# Nanobody mutants against an HTH araC/xylS-type protein

The target is an HTH araC/xylS-type domain-containing protein from Phyllobacteriaceae.

Target sequence: MRLKGDGLLKRIFATIRRRDPPASDRAREVMTRHIFDLTALVLDGFARGGGKRKDKGIAAARLKLIKQDILERLHDPGLHIDAVARRQGVTPRYIQRLFESEGTTFSDFVRGSRLDLAYRLLHERDLVSTTIATIAYDAGFSDISSFNRAFRRRFELTPSEVRARLLAG

Starting nanobody, numbered sequentially like the target: QVQLVETGGGLVQPGGSLKLSCAASGSISGFHLVGWYRQAPGKQRELVATMFRTGSTVSEDSVKGRFTISRDNAKNTVYLQMNSLKPEDTAVYYCNAKRLNYGPTSYWGQGTQVTVSS

The two are predicted to dock like this:
Amino acid sequence: MRLKGDGLLKRIFATIRRRDPPASDRAREVMTRHIFDLTALVLDGFARGGGKRKDKGIAAARLKLIKQDILERLHDPGLHIDAVARRQGVTPRYIQRLFESEGTTFSDFVRGSRLDLAYRLLHERDLVSTTIATIAYDAGFSDISSFNRAFRRRFELTPSEVRARLLAG
Amino acid sequence: QVQLVETGGGLVQPGGSLKLSCAASGSISGFHLVGWYRQAPGKQRELVATMFRTGSTVSEDSVKGRFTISRDNAKNTVYLQMNSLKPEDTAVYYCNAKRLNYGPTSYWGQGTQVTVSS
Repeated sequence: MRLKGDGLLKRIFATIRRRDPPASDRAREVMTRHIFDLTALVLDGFARGGGKRKDKGIAAARLKLIKQDILERLHDPGLHIDAVARRQGVTPRYIQRLFESEGTTFSDFVRGSRLDLAYRLLHERDLVSTTIATIAYDAGFSDISSFNRAFRRRFELTPSEVRARLLAG
Repeated sequence: QVQLVETGGGLVQPGGSLKLSCAASGSISGFHLVGWYRQAPGKQRELVATMFRTGSTVSEDSVKGRFTISRDNAKNTVYLQMNSLKPEDTAVYYCNAKRLNYGPTSYWGQGTQVTVSS
């Protein structure tokens, strides 16, 4: 069976060969992403019966990169879905759809990740003299009351109770 | 793997100053905590000062007002400016960096000796 994507592969490789080397690290990133996207499109055409499975694999890989982007920037007040979308070369709507496939949202993932970071900071014995408010701020929260409520909902303990258990041990 | 190397230790008279440097073999902007610890002979290692990723700092009470932690992410270096040094500040000073993502990971330098003596 002659596959439809054979001509596309030749065009992709010819495009790569005829282009000048990337002039910068940013240009190299963009070119690498472009080649990856074109290659994925060609492979999807070859695997017609497995197209949904391939799409799910690519979506899972993109969601992993999006999560890593978020986790590296939890402390940043500029952490918004638009900024993540721009860095990842996707739309905000696509990001929301990826999180929805896991039964959550961008905002809930960010909040949960900030709570998890705060939890780990509370377990640092050397930070026992640090206020709960300081830990909440450094985990990316701006409202201590909201933080305390969300923290208890997630961990079924208050931040103070978590710290008290660490000190008792 | 990140390697941390401390420099700037030495012998100094009481009231003197030293500036310690901790050079990292990789980016320090990704660490949630960077800081300095010290261990005097016969004592447990204790926190001196630490800095959160946001720039907030925590210092031990005995060094507040005398020691200042800072960092330069472009140089991947953490500093400890030590002023008004006292004999009780004599210790080996260690740089520490912690990542709290993907399971906590802590990196330590080999230490630099600070001796405050007449």

All structures and binding effects here come from computation rather than measurement.

## R53K and L100N

Is predicted binding lost with R53K and L100N?

Result: Yes, it declines sharply, and no reliable complex emerges. Originally, R53 in CDR2 hydrogen-bonds to the target's E72 backbone and rests against its H75, while L100 in CDR3 lies against target L117, R120 and L121. Polar asparagine probably suits that leucine-rich patch poorly, though either mutation could be responsible.

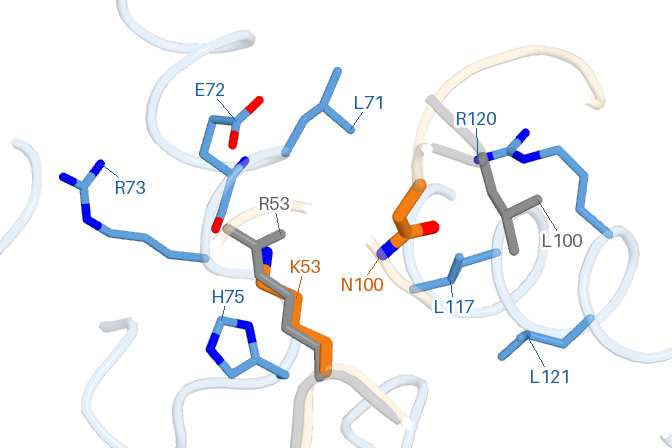
L100N and R53K on the earlier pose near target E72, H75, L117 and L121, with old side chains gray, new ones orange and target residues blue. The close-ups each come from a single predicted structure, whose polar contacts are dashed; the discussion ignores those that don't recur across predictions.

## T50S, V58I and L100I

Are T50S, V58I and L100I tolerated without loss of predicted affinity?

Result: No, affinity is lost. In CDR2, S50 gives up threonine's faint contact with target L127, and I58 stays peripheral. I100 reaches target E124 but loses L121 and the backbone hydrogen bond to R120. Binder F52 also leaves target L121, so poorer coverage of this leucine may contribute.

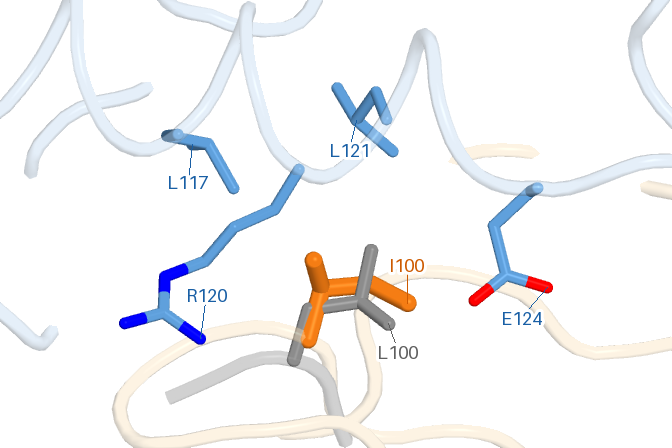
L100I on the new pose, with target L117, R120, L121 and E124.

## F52K

Does the F52K mutant gain or lose predicted affinity compared with the running best?

Result: It loses heavily, with no dependable binding pose. The CDR2 phenylalanine spans target L121, L127, T130, T134 and D138. Lysine could in principle pair with the aspartate, but burying its charge beside the leucines is probably too costly.

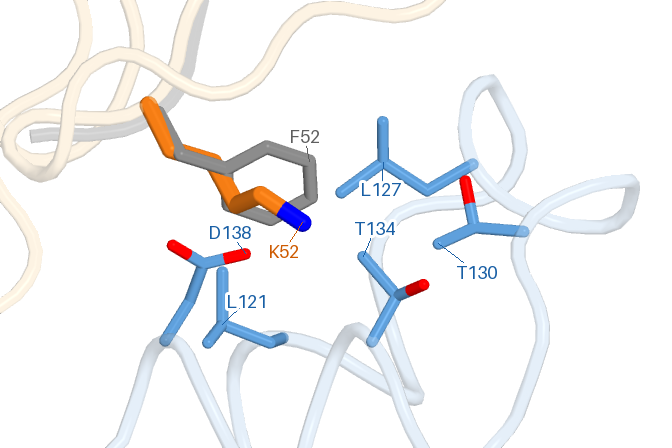
F52K on the earlier pose, with target L121, L127, T130, T134 and D138.

## T54I, S56D and L100V

What is the expected affinity change for T54I, S56D and L100V?

Result: A large decrease, leaving no credible pose. Both T54 and S56 in CDR2 hydrogen-bond to target D138 in the running best. Isoleucine lacks a hydroxyl, aspartate may repel that acid, and valine shortens the binder's reach toward target L117 and L121. These effects cannot be separated.

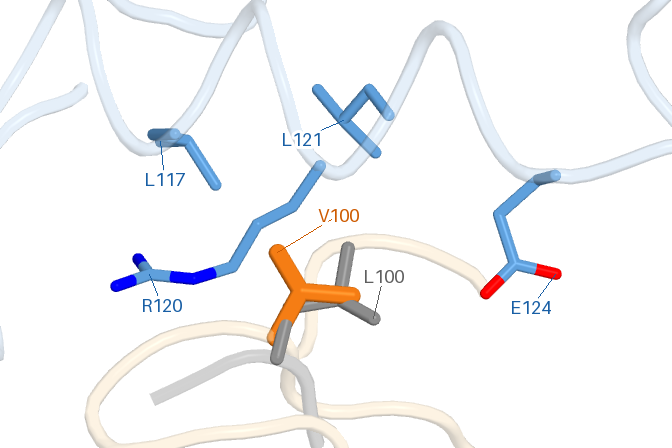
L100V beside target L117, R120, L121 and E124.

## L33Y, T54E and S56K

Is modelled binding lost with L33Y, T54E and S56K?

Result: Yes, severely, and the nanobody has no convincing placement. L33 in CDR1 normally fits against target L121, E124 and L127, where tyrosine may be too bulky. The other mutations replace the hydroxyls bonded to target D138 with long, charged groups, including a potentially repulsive glutamate.

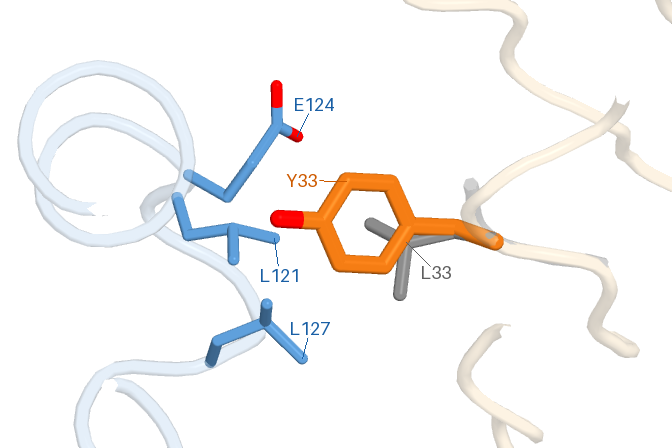
L33Y on the earlier pose, with target L121, E124 and L127.

## F52L and P104V

Are F52L and P104V tolerated without loss of computed affinity?

Result: Yes, and affinity even improves, making this the running best. L52 keeps only target L127 and D138 among phenylalanine's partners. V104 in CDR3 grazes target E124, whereas proline made no lasting contact. Binder R53 and N101 gain hydrogen bonds to target H75 and R120, respectively, although binder K98 loses its salt bridge to target D126. The loops may settle better, but neither mutation alone can be credited.

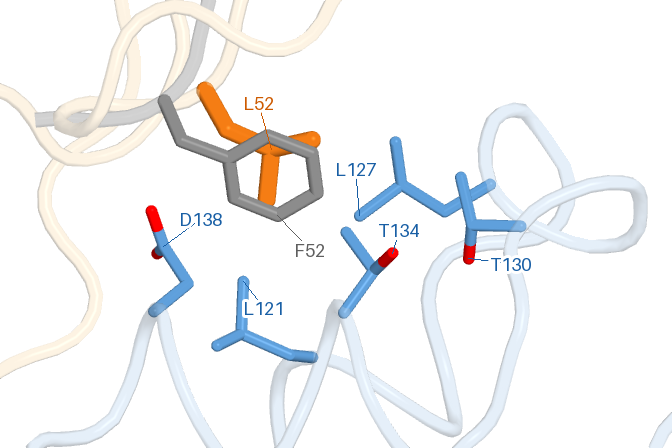
F52L among target L121, L127, T130, T134 and D138.

## R53Q

Compared with the running best, does R53Q gain or lose predicted affinity?

Result: It gains, and the mutation is carried forward. Glutamine retains arginine's hydrogen bonds with target H75, D138 and the E72 backbone, so a positive charge appears unnecessary. Elsewhere, binder L33 meets target L121 and binder T54 meets target H75, while binder N101 trades hydrogen bonds for packing against target L71. The shorter side chain may seat its neighbors better.

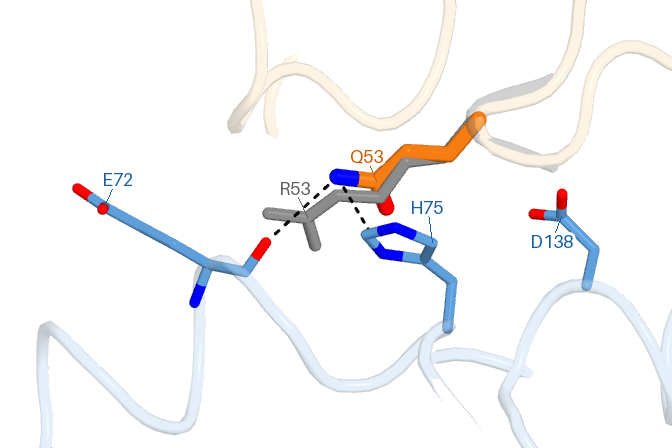
R53Q on the new pose, with target E72, H75 and D138.

## H32N

What affinity change is expected for H32N?

Result: None to speak of, so the running best stands. In CDR1, histidine leans on target L117, whereas the smaller asparagine only brushes L117 and D138. The pose shifts, and binder N101 regains hydrogen bonds to target L71 and R120. These may offset the contacts that binder L33, Q53 and L100 lose.

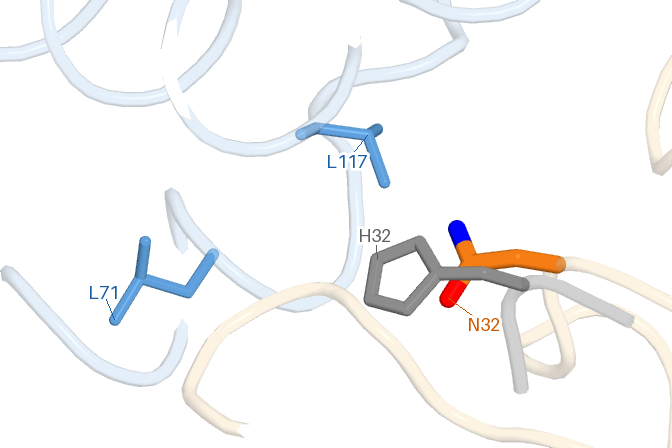
H32N near target L71 and L117.

## L52I and V58A

Is predicted binding lost with L52I and V58A?

Result: Yes, it falls steeply. I52 still contacts target L127 and D138, and A58 sheds only a slight touch on L127, which hardly explains the drop. Farther away, binder L33, Q53 and N101 lose contacts with target L121, E72 and L71, respectively, suggesting a subtly poorer fit overall.

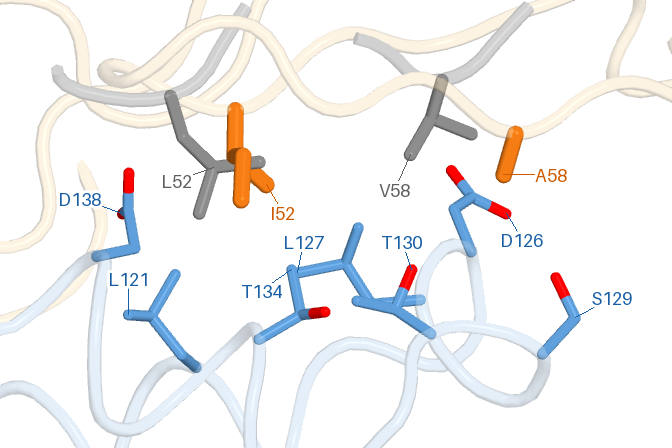
L52I and V58A near target D126, L127, T130 and D138.

## L100K

Is L100K tolerated without loss of modelled affinity?

Result: No, the loss is large, and no trustworthy pose remains. Leucine covers target L117, R120 and L121. Lysine brings a positive charge to these nonpolar leucines and the like-charged arginine, a likely mismatch on both counts.

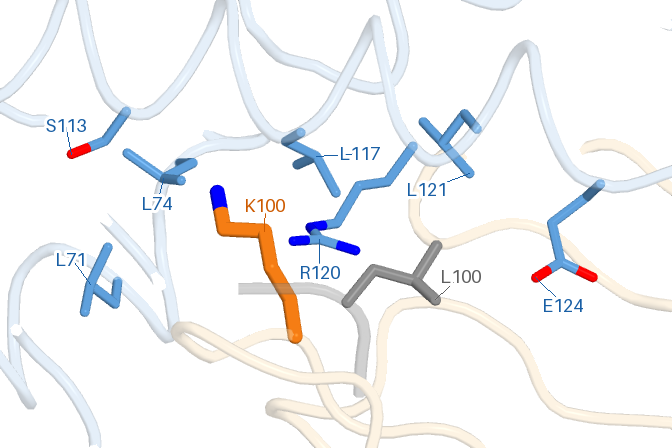
L100K on the earlier pose, near target L117, R120, L121 and E124.

## G30T, H32N and N101T

Does the G30T, H32N and N101T mutant gain or lose predicted affinity against the running best?

Result: It gains and becomes the running best. T30 in CDR1 rests against target E72, which glycine scarcely reaches, and N32 keeps histidine's contact with target L117. T101 in CDR3 retains target L71 and adds L117, plausibly helped by its methyl group. Since H32N alone is neutral, the gain probably involves one or both threonines.

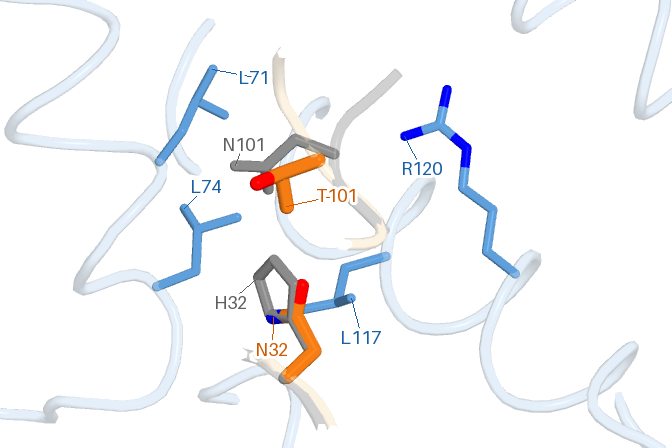
N101T and H32N with target L71, L74, L117 and R120.

## Q53Y and T101M

What is the expected affinity change with Q53Y and T101M?

Result: A decrease. Y53 keeps target H75 and D138 but loses the hydrogen bond to the E72 backbone. M101 exchanges target L117 for E72 and a backbone hydrogen bond to R120. The pose shifts, perhaps to accommodate the larger side chains.

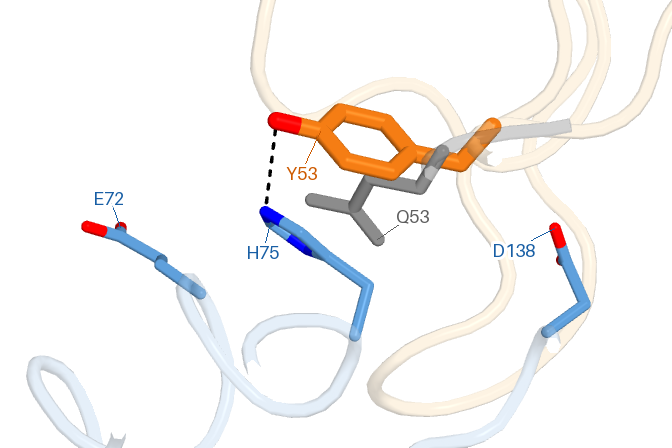
Q53Y beside target E72, H75 and D138.

## T30R, L33I and L52F

Is computed binding lost with T30R, L33I and L52F?

Result: Yes, it declines, even though R30 adds a salt bridge to target E72 and F52 adds contacts with target L121 and T130. I33 keeps target L121 but loses E124 and L127, possibly because it branches closer to the backbone. Extra contacts do not guarantee a better prediction.

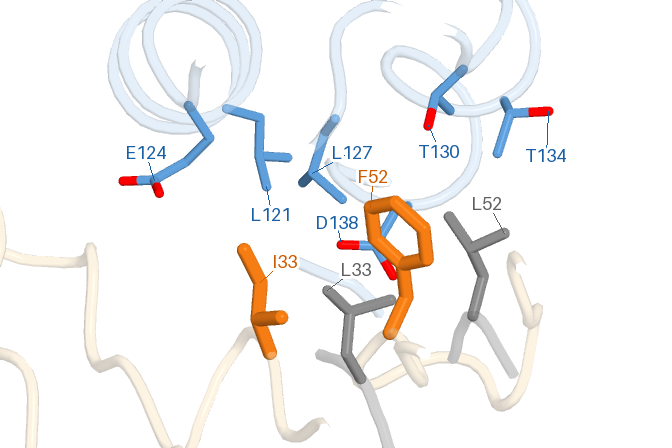
L52F and L33I near target L121, E124, L127 and D138.

## T50E and L100P

Are T50E and L100P tolerated without loss of predicted affinity?

Result: No, affinity drops greatly and the nanobody binds in a different pose. Whereas T50 skims target L127, E50 engages target Y119 and R165. P100 abandons target R120 and L121 and merely brushes R154. Proline's rigid ring and missing backbone NH may disrupt CDR3, though the new charge could also drive the move.

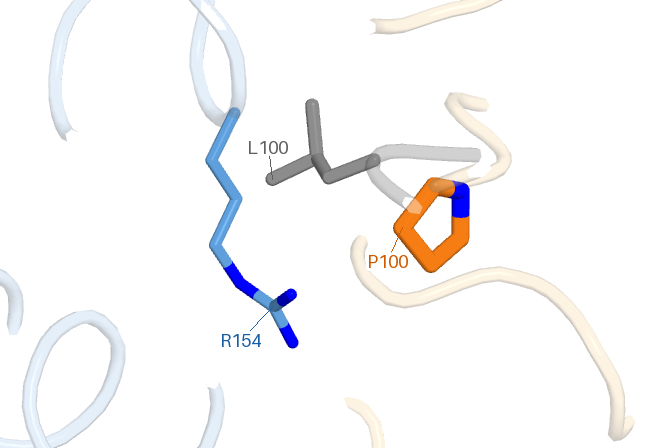
L100P on the new pose, beside target R154.

## L52Y and V58G

Do L52Y and V58G raise or lower predicted affinity relative to the running best?

Result: They lower it. Y52 adds contact with target L121 and a hydrogen bond to T130, while G58 loses valine's light contacts with the target's D126 to T130 loop. The pose shifts, and binder Q53 and T54 lose their backbone hydrogen bonds to target D138. The bulky ring or flexible glycine may displace CDR2.

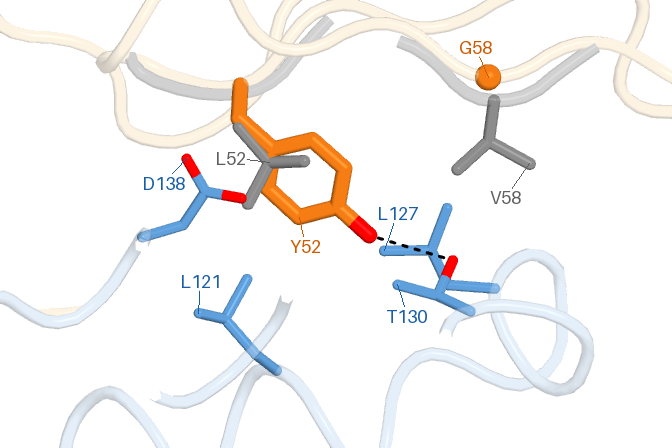
L52Y and V58G on the new pose, with target L121, L127, T130 and D138.

## T54A

What change in affinity is expected for T54A?

Result: Essentially none, and the running best is retained. Alanine loses threonine's side-chain hydrogen bond to target D138 but keeps the backbone one, stays against target H75 and D138, and adds Y137. The hydroxyl therefore seems dispensable.

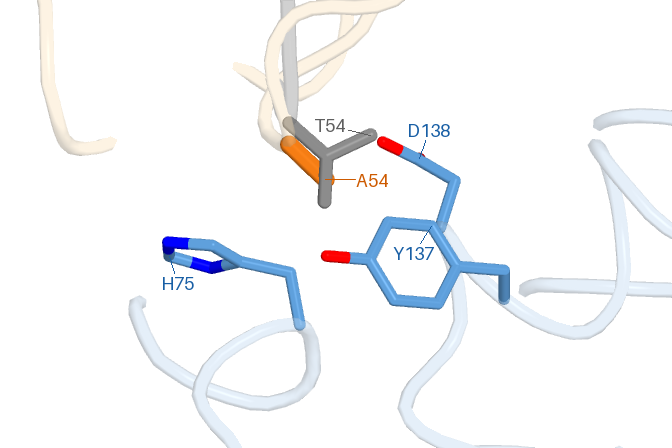
T54A with target H75, Y137 and D138.

## S56R

Is predicted binding lost with S56R?

Result: No, it is preserved, and the running best is unchanged. In that design S56 only grazes target T134. Arginine makes fuller contact there but forms no salt bridge, suggesting a peripheral position with room to spare.

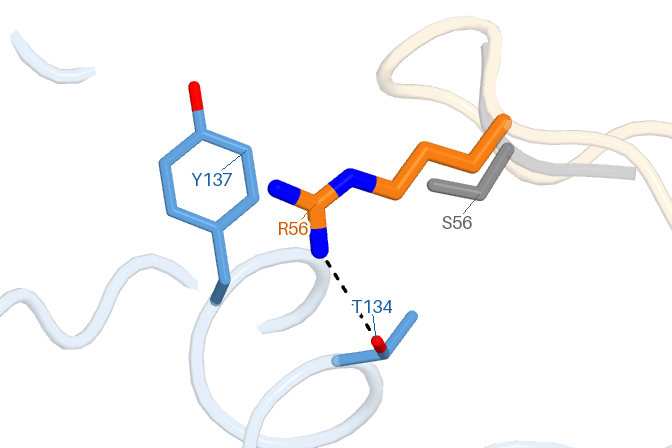
S56R near target T134 and Y137.

## The overall best design

The best design carries G30T, H32N, F52L, R53Q, N101T and P104V. It has a confidently modelled interface and is predicted to bind far better than the starting nanobody.

Final sequence: QVQLVETGGGLVQPGGSLKLSCAASGSISTFNLVGWYRQAPGKQRELVATMLQTGSTVSEDSVKGRFTISRDNAKNTVYLQMNSLKPEDTAVYYCNAKRLTYGVTSYWGQGTQVTVSS

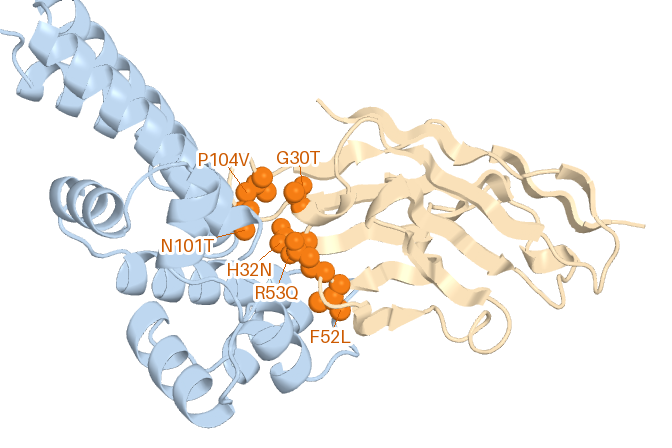
The final complex, with the target pale blue, the binder pale orange and the mutated side chains as orange spheres.

## What this target wants from a binder

The predictions favor leucines at binder positions 33, 52 and 100, covering the nonpolar surface around target L121 and L127. Every mutant replacing L100 fares worse, and lysine alone at 52 or 100 is severely damaging. Isoleucine and aromatic rings at 33 or 52 also occur in weaker mutants, though always alongside other mutations.

Around this core, the models favor glutamine at binder position 53 for hydrogen bonds to target E72 and H75, and a small residue at 54, whose backbone bonds to target D138. The best design also sets T30 against target E72, T101 against target L71 and L117, and Y102 against target Q68, L71 and E72. Its K98 pairs with target E124, while framework Y37 and L47 hold target D126.

Binder positions 32 and 56 allow some variation. The predictions discourage charge at the leucine-rich contacts and added bulk that shifts the pose, even when it brings a new hydrogen bond.